# Reading an antibody interface with a PemK/MazF toxin

The target, a type II toxin-antitoxin system PemK/MazF family toxin from Bacillales: MMEMEKKASFRNGKQIQMFVKRGELWRADLSGLDAFNRREVILLILQNDMGNRFSPTSIAVLSAKEDQEDDQYIETIYRKTSYGFLKIRLDVCQLSTIDKRGRLIERLGRVNDRILENIERKYAVLLKGA

The starting antibody Fv: VH: QVQLQQPGAELVKPGASVKLSCKASGYISANTYIHWVKQRPGHGLEWIGEINPGLGHINYNEKIQKKATLTADKSSSTAFMQLSSLTSEDSAVYYCARSNSSLGEFVWGAGTTVTVSS VL: DILLTQSPAILSVSPGERVSFSCRASQSVDNELHWYQQRTNGSPRLLIKYAALLDSGIPSRFSGSGSGTDFTLSINSVESEDIANYYCQQDYSNPLTFGSGTKLEIK

Here is the predicted structure of the unmutated complex.
Amino acid sequence: MMEMEKKASFRNGKQIQMFVKRGELWRADLSGLDAFNRREVILLILQNDMGNRFSPTSIAVLSAKEDQEDDQYIETIYRKTSYGFLKIRLDVCQLSTIDKRGRLIERLGRVNDRILENIERKYAVLLKGA
Amino acid sequence: QVQLQQPGAELVKPGASVKLSCKASGYISANTYIHWVKQRPGHGLEWIGEINPGLGHINYNEKIQKKATLTADKSSSTAFMQLSSLTSEDSAVYYCARSNSSLGEFVWGAGTTVTVSS
Amino acid sequence: DILLTQSPAILSVSPGERVSFSCRASQSVDNELHWYQQRTNGSPRLLIKYAALLDSGIPSRFSGSGSGTDFTLSINSVESEDIANYYCQQDYSNPLTFGSGTKLEIK
């Protein structure tokens, strides 16, 4: 049984619990993670919703850097947001585990299943040995 | 500017097969889809399927009778659709169209008119 | 299948009039709806992508609006060159589907 999307339900002195679903786009804070050398990104939740329901973390694809050139591993989508239409460039090579508490700032929308299938196909190629 | 080249016409007999080509002038990547769309006179547009030559991925329209087999040759940037067991209902214009993985930005070929006649 | 219902089947207007084309989806397609123009003996041409974004080179008299299930293509001042069939198309889910089309006529 899949949980529906919910806003953070309370302020706690320790953290805000977030509910996310596979296929959601989020604005996220990567501050303090030196390996990324980035403050904010847009990310796409790829973890299935059973994992999303019960895990404090999720698996996500991160947006490409602003000056990164497009290539075959950049999945580009357009999404209407409160900021207007955003061009979102997802770097399939940037697969990361993200702590849901304190990292996820704002839900921007959801991608369609065709985009998810294409991303999955890219991972099948990218992660295949020889 | 991406362009798609299709032969203008094919005349075939009932029961035969035909292989339609669609040559893209641009780069083929893991983000490139080639779609095939059927249009009969007096009918709308019907999506047949798509192929991603870079990833080797194919999707067919599962809600219609399968007549088409999609293939591609990445080295020549050419997609193919073979139509088999042709009948008069297969007489139509067949378009190929290109999109990137975000979809919805179809660039269309000029279409191939297939006429199935004895 | 996501059914796209276009209405009316034929629009007959005078030059310079504003015209609107309706496309209704049987379920939400979010913003994954696109509009094409097809002139007689021509191939389809992309006009509007993602419900509202004008494609490059398309005249500004064309516009699109809507999200979810109800979508509108508009021409704010119809010209004779706009005589064509207009199709909506969704790529939200497989199979990709097109509306039945609306024919624009100039009287």

The site spans the target's strands and loops from Asp71 to Phe85, and a largely helical stretch from Arg110 to Val125. Antibody residues are marked heavy or light and numbered sequentially along each chain; all others belong to the target. Every structure and every effect on binding described here is computed, not measured. Each round makes one or two swaps in the parent, the best design so far.

## 1. Heavy Y27N/H35W

Heavy Tyr27 in CDR-H1 grazes Gln72, and heavy His35 grazes Arg114. What happens when the first shrinks and the second grows?

Predicted binding is reduced. Heavy Asn27 has no steady contact, and heavy Trp35 still only brushes Arg114. Heavy His57 loses its hydrogen bond to Arg121, and heavy Leu55 leaves Val125. The pair may disturb neighbouring CDR-H2.

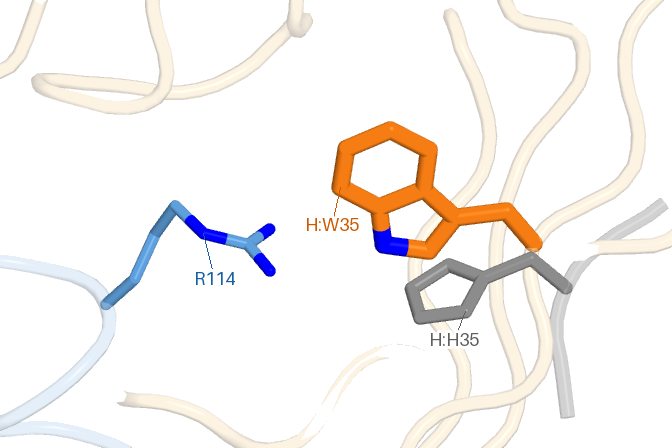
Heavy H35W near Arg114, with the old side chain gray, the new one orange and target residues blue. In every panel, a dashed line is a polar contact in that particular model; a bond that most other predictions lack is treated as absent in the text.

## 2. Heavy S102D, light Y92R

Heavy Ser102 in CDR-H3 hydrogen-bonds to the Thr76 backbone, while light Tyr92 in CDR-L3 rests against Asn112. How do charged replacements fare?

The design is predicted to bind far worse, and no reliable model of the complex emerges. Aspartate cannot donate a hydrogen bond as serine can, and arginine adds positive charge near an arginine-rich surface. Either could be responsible.

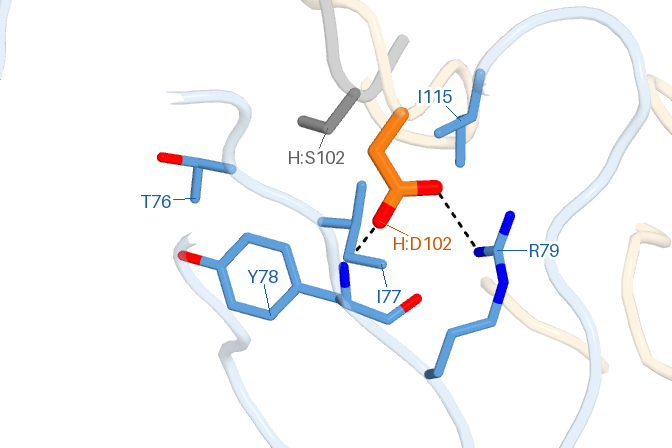
Heavy S102D with target Thr76, Ile77, Tyr78, Arg79 and Ile115.

## 3. Heavy A30E

Heavy Ala30 in CDR-H1 lies against Gln72. What does a longer, acidic side chain do here?

Predicted binding is sharply reduced. Glutamate keeps the Gln72 contact, but heavy Leu55 leaves Val125, light Ala52 leaves Phe85, and light Asp30 loses its salt bridge to Arg79. The charge may suit this spot poorly and shift the whole antibody, though the local contacts do not explain the result.

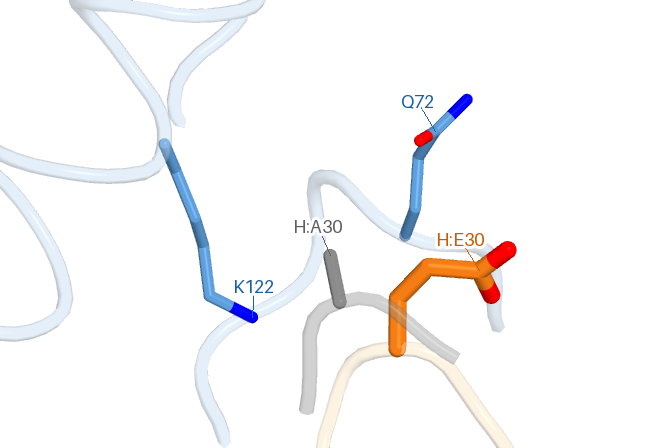
Heavy A30E with target Gln72 and Lys122.

## 4. Light L96V

Light Leu96 in CDR-L3 packs against Arg114. Does one carbon fewer matter?

This variant is predicted to bind worse. Valine hardly reaches Arg114, and heavy Leu55 loses its packing on Arg121. Arginine offers a hydrocarbon stem and a flat face as well as a charge, and leucine's extra reach probably helps cover them.

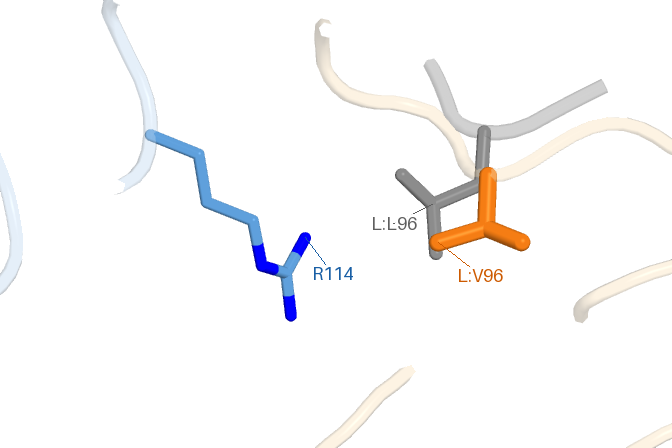
Light L96V beside target Arg114.

## 5. Heavy S101T

Heavy Ser101 in CDR-H3 hydrogen-bonds to Glu75. What follows from adding a methyl group?

Predicted binding is essentially unchanged. Threonine instead packs on Thr76 and bonds to its backbone. Light Tyr50 gains contact with Phe85, while light Asn31 loses its bond to Arg79. The gains and losses appear to cancel, so the parent keeps its serine.

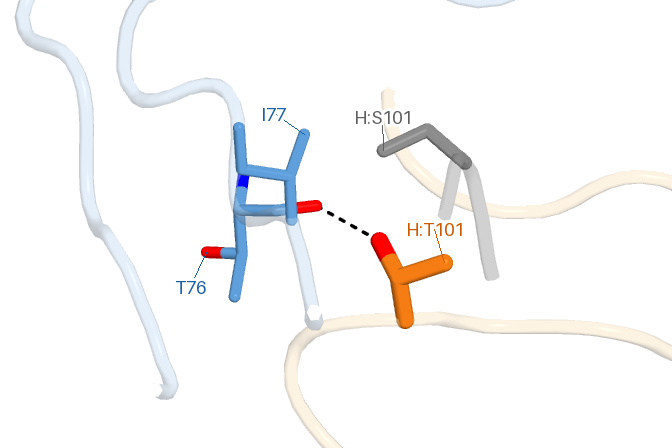
Heavy S101T with target Thr76 and Ile77, the old binder laid onto the new pose.

## 6. Light D30R

Light Asp30 in CDR-L1 forms a salt bridge with Arg79. What is the effect of reversing its charge?

Predicted binding is reduced. The new arginine packs on Arg110 and bonds to its backbone, but the salt bridge disappears, as does the bond from light Asn31 to Arg79. The new contacts apparently cannot replace an acidic partner for Arg79.

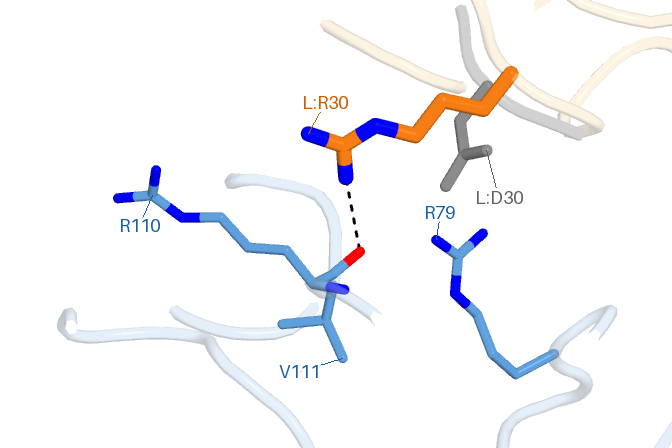
Light D30R with target Arg79, Arg110 and Val111.

## 7. Heavy A30L/N31Y

Heavy Ala30 and Asn31 both touch Gln72, and the asparagine also hydrogen-bonds to Lys122 and the backbones of Asp71 and Ile74. How does CDR-H1 respond to larger residues at both positions?

The pair is predicted to bind much worse, with no dependable placement on the target. Tyrosine is unlikely to reproduce the compact amide's hydrogen bonds, although this round cannot separate the two swaps.

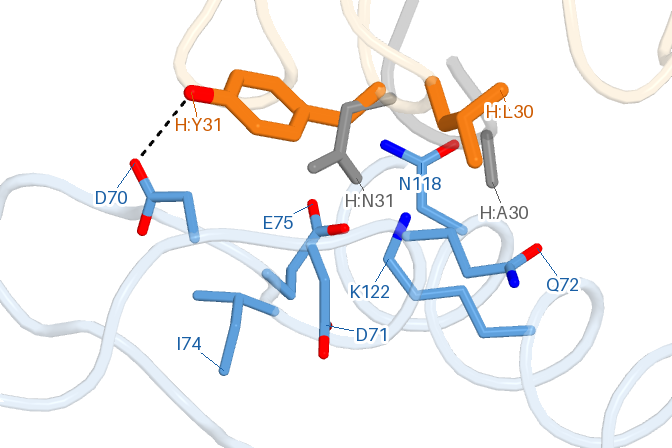
Heavy A30L/N31Y with target residues including Asp71, Gln72, Ile74 and Lys122.

## 8. Heavy Y27D/H57W

Heavy Tyr27 skims Gln72, and heavy His57 in CDR-H2 both packs on and hydrogen-bonds to Arg121. What do an acid and a larger ring change?

Predicted binding stays about level, and the parent is retained. Heavy Asp27 finds no lasting partner, while heavy Trp57 spreads across Asn118, Arg121 and Lys122. Heavy Asn59 now bonds to Arg121, but heavy Asn31 loses its bonds to Ile74 and Lys122. Broader packing seems to offset lost polar contacts.

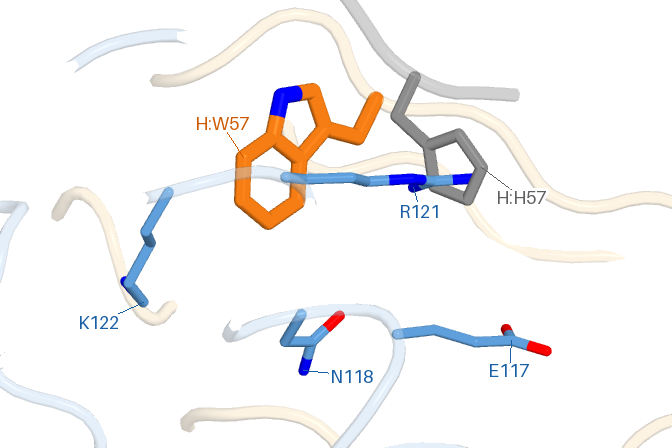
Heavy H57W with target Glu117, Asn118, Arg121 and Lys122.

## 9. Light N94D

Light Asn94 in CDR-L3 hydrogen-bonds to Arg114. How does an acid of nearly the same shape compare?

Predicted binding is improved, and this design becomes the parent. Aspartate packs against Arg114 and forms a salt bridge, joining heavy Glu50, which already pairs with that arginine. The charge pairing probably outweighs both repulsion from nearby Glu117 and losses elsewhere, including light Asn31's bond to Arg79.

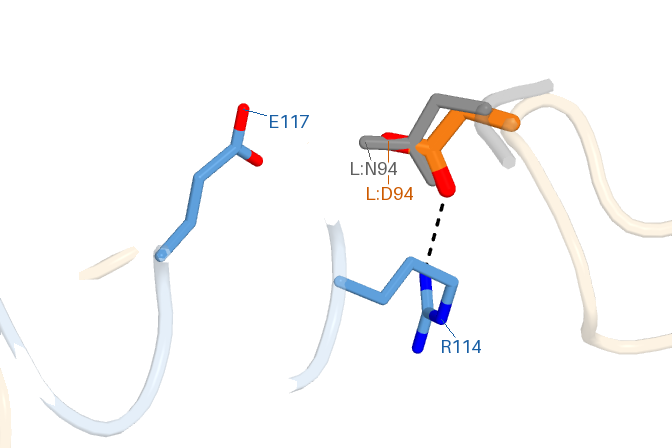
Light N94D with target Arg114 and Glu117.

## 10. Light D94S

Light Asp94 pairs with Arg114 but sits close to the like-charged Glu117. Which way does a small, neutral serine tip the balance?

Predicted binding is greatly reduced. Serine makes no stable target contact, and heavy Asn31 loses hold of Asp71 and Gln72. Lacking both charge and reach, serine presumably gives up far more at Arg114 than it saves near Glu117.

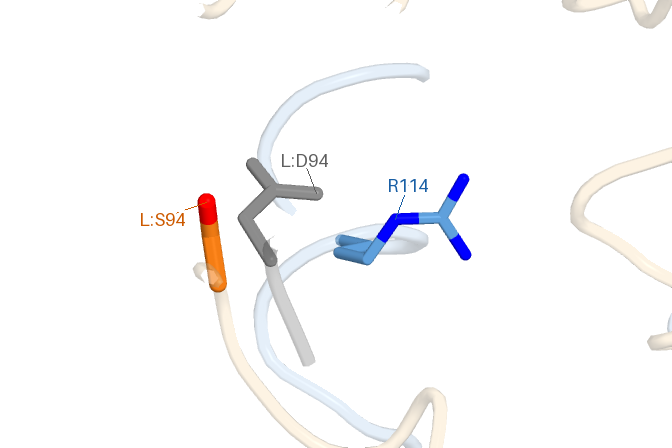
Light D94S beside target Arg114.

## 11. Light N31T/D94H

In this parent, light Asn31 in CDR-L1 rests on Phe85, and light Asp94 holds Arg114. What do threonine and histidine offer?

The design is predicted to bind far worse. Light Thr31 only grazes Lys80, and light His94 packs on Arg114 without a salt bridge. New heavy-chain bonds to Glu117 and Asn118 do not rescue it. Losing the acid is a plausible cause, given round 10, but threonine may contribute.

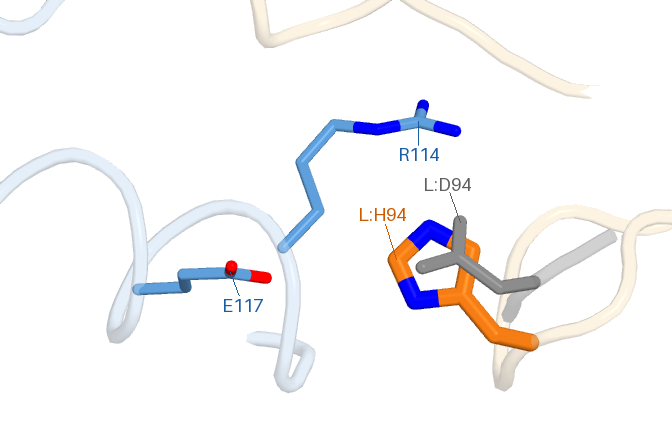
Light D94H with target Arg114 and Glu117.

## 12. Heavy L55Q/E105I

Heavy Leu55 in CDR-H2 packs on Arg121 and Lys122, while heavy Glu105 in CDR-H3 brushes Tyr78. What if the first turns polar and the second nonpolar?

Predicted binding is strongly reduced. Heavy Gln55 scarcely meets either basic residue, and heavy Ile105 has no consistent contact. Leucine may suit the hydrocarbon stems of arginine and lysine better than glutamine does, though removing the glutamate could also matter.

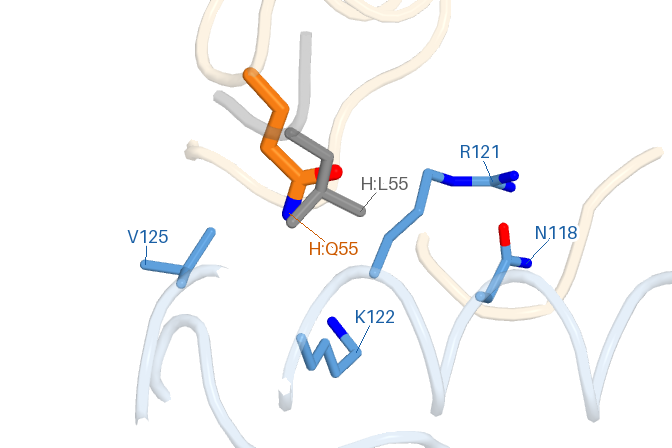
Heavy L55Q with target Asn118, Arg121, Lys122 and Val125.

## 13. Heavy L55Y/L103T

Heavy Leu55 lies on Arg121 and Lys122, and heavy Leu103 in CDR-H3 lightly touches Thr76 and Ile77. How do tyrosine and threonine perform in their places?

This combination is predicted to bind much worse. Heavy Tyr55 packs on Lys122 and Val125 but leaves Arg121, and heavy Thr103 merely skims Tyr78. Heavy Asn31 also releases Asp71 and Gln72. Leucine's shape may matter at heavy position 55, but neither replacement there is tested alone.

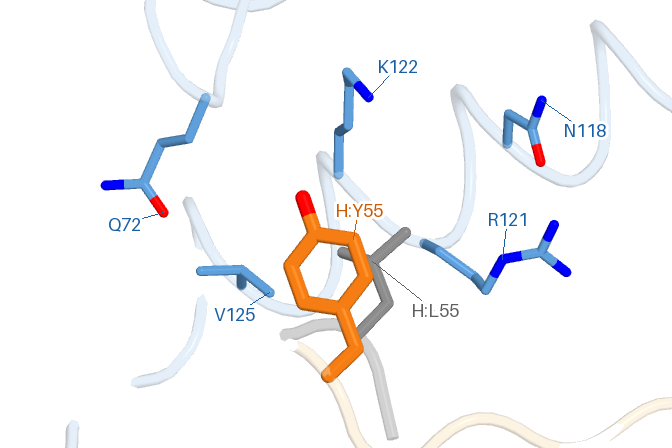
Heavy L55Y with target residues including Arg121, Lys122 and Val125.

## 14. Heavy A30L/S102G

In the current parent, heavy Ala30 packs on Gln72 and bonds to it through its own backbone, while heavy Ser102 touches Ile115. What comes of enlarging one side chain and removing the other?

Predicted binding is improved, and both swaps join light N94D in the parent. Heavy Leu30 keeps the Gln72 contacts and extends to Tyr73 and Val125. The backbone of heavy Gly102 hydrogen-bonds to Arg114. Added nonpolar packing and a more flexible CDR-H3 could each help. Leucine's presence here also points toward heavy N31Y as the problem in round 7, although the parents differ.

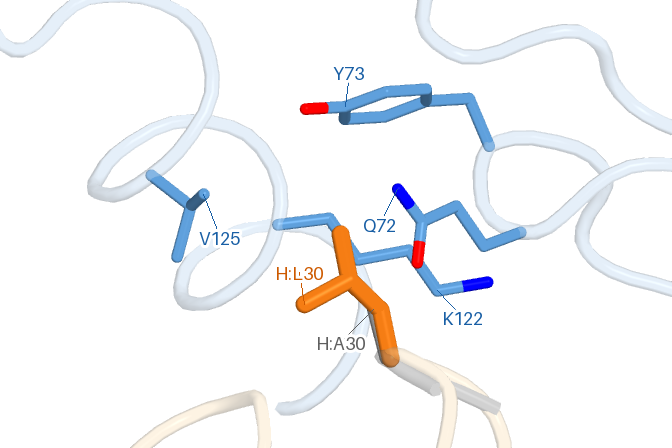
Heavy A30L with target Gln72, Tyr73, Lys122 and Val125.

## 15. Light N31I

Light Asn31 still packs on Phe85. What does a hydrophobic isoleucine do beside that ring?

Predicted binding is about unchanged, so the swap is not carried forward. Isoleucine touches Arg79 and Lys80 as well as Phe85. The contacts alone do not explain why this wider packing brings no gain.

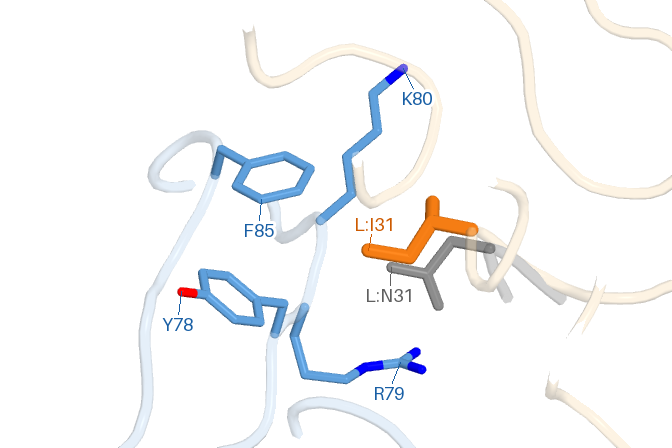
Light N31I with target Tyr78, Arg79, Lys80 and Phe85.

## 16. Light N31V

How does the shorter valine compare with light Asn31 against Phe85?

It is predicted to bind about as well as the parent, which stays in place. Valine packs on Tyr78, Arg79 and Phe85, and light Asp30 gains a bond to the Lys80 backbone. Together with isoleucine, this suggests a tolerant position where extra contact adds little.

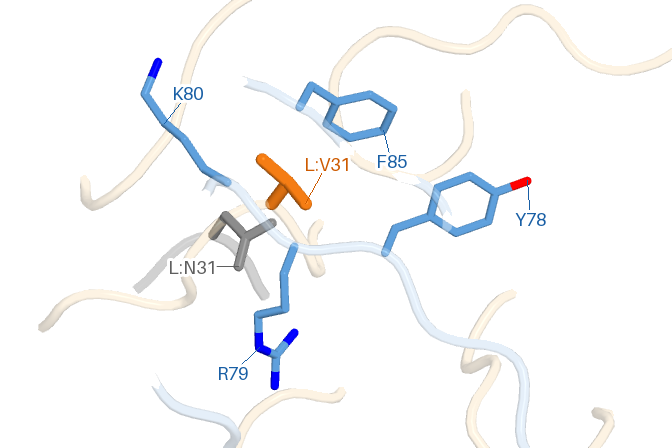
Light N31V with target Tyr78, Arg79, Lys80 and Phe85.

## What the target wants

The best design comes from round 14, carries heavy A30L/S102G and light N94D, and is predicted to bind better than the start: VH: QVQLQQPGAELVKPGASVKLSCKASGYISLNTYIHWVKQRPGHGLEWIGEINPGLGHINYNEKIQKKATLTADKSSSTAFMQLSSLTSEDSAVYYCARSNSGLGEFVWGAGTTVTVSS VL: DILLTQSPAILSVSPGERVSFSCRASQSVDNELHWYQQRTNGSPRLLIKYAALLDSGIPSRFSGSGSGTDFTLSINSVESEDIANYYCQQDYSDPLTFGSGTKLEIK

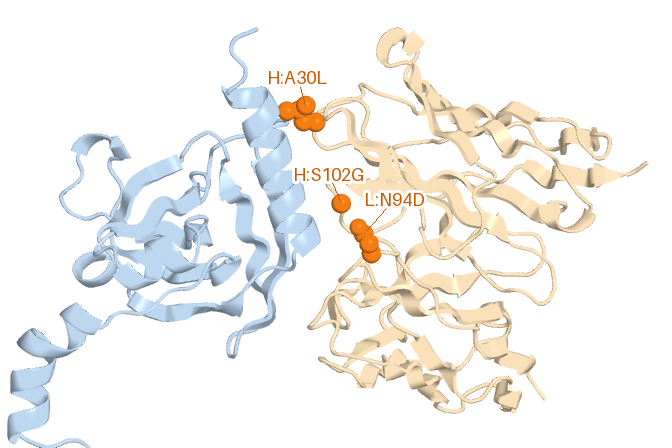
The final complex, with the target pale blue, the binder pale orange and side chains that differ from the start as orange spheres.

The predictions favor surrounding Arg114 with acids at heavy 50 and light 94, a leucine at light 96, and the backbone of heavy Gly102. They also favor an acid at light 30 for Arg79.

Along the target's helix, the modelled interface uses heavy Tyr33 at Asn118, heavy Leu55 across Arg121 and Lys122, and a ring at heavy 57. Heavy Leu30, introduced together with Gly102, spans Gln72, Tyr73 and Val125, while heavy Asn31 supplies compact hydrogen bonding. Light Tyr50, Ala52 and Leu53 cover the aromatic patch of Tyr78 and Phe85. Heavy 101 accepts serine or threonine, and light 31 accepts asparagine, isoleucine or valine.

The predictions argue against glutamate at heavy 30, arginine at light 30, serine at light 94 and valine at light 96. Replacing heavy Asn31, heavy Leu55 or light Tyr92 also looks risky, as does aspartate at heavy 102, though that evidence comes only from paired swaps.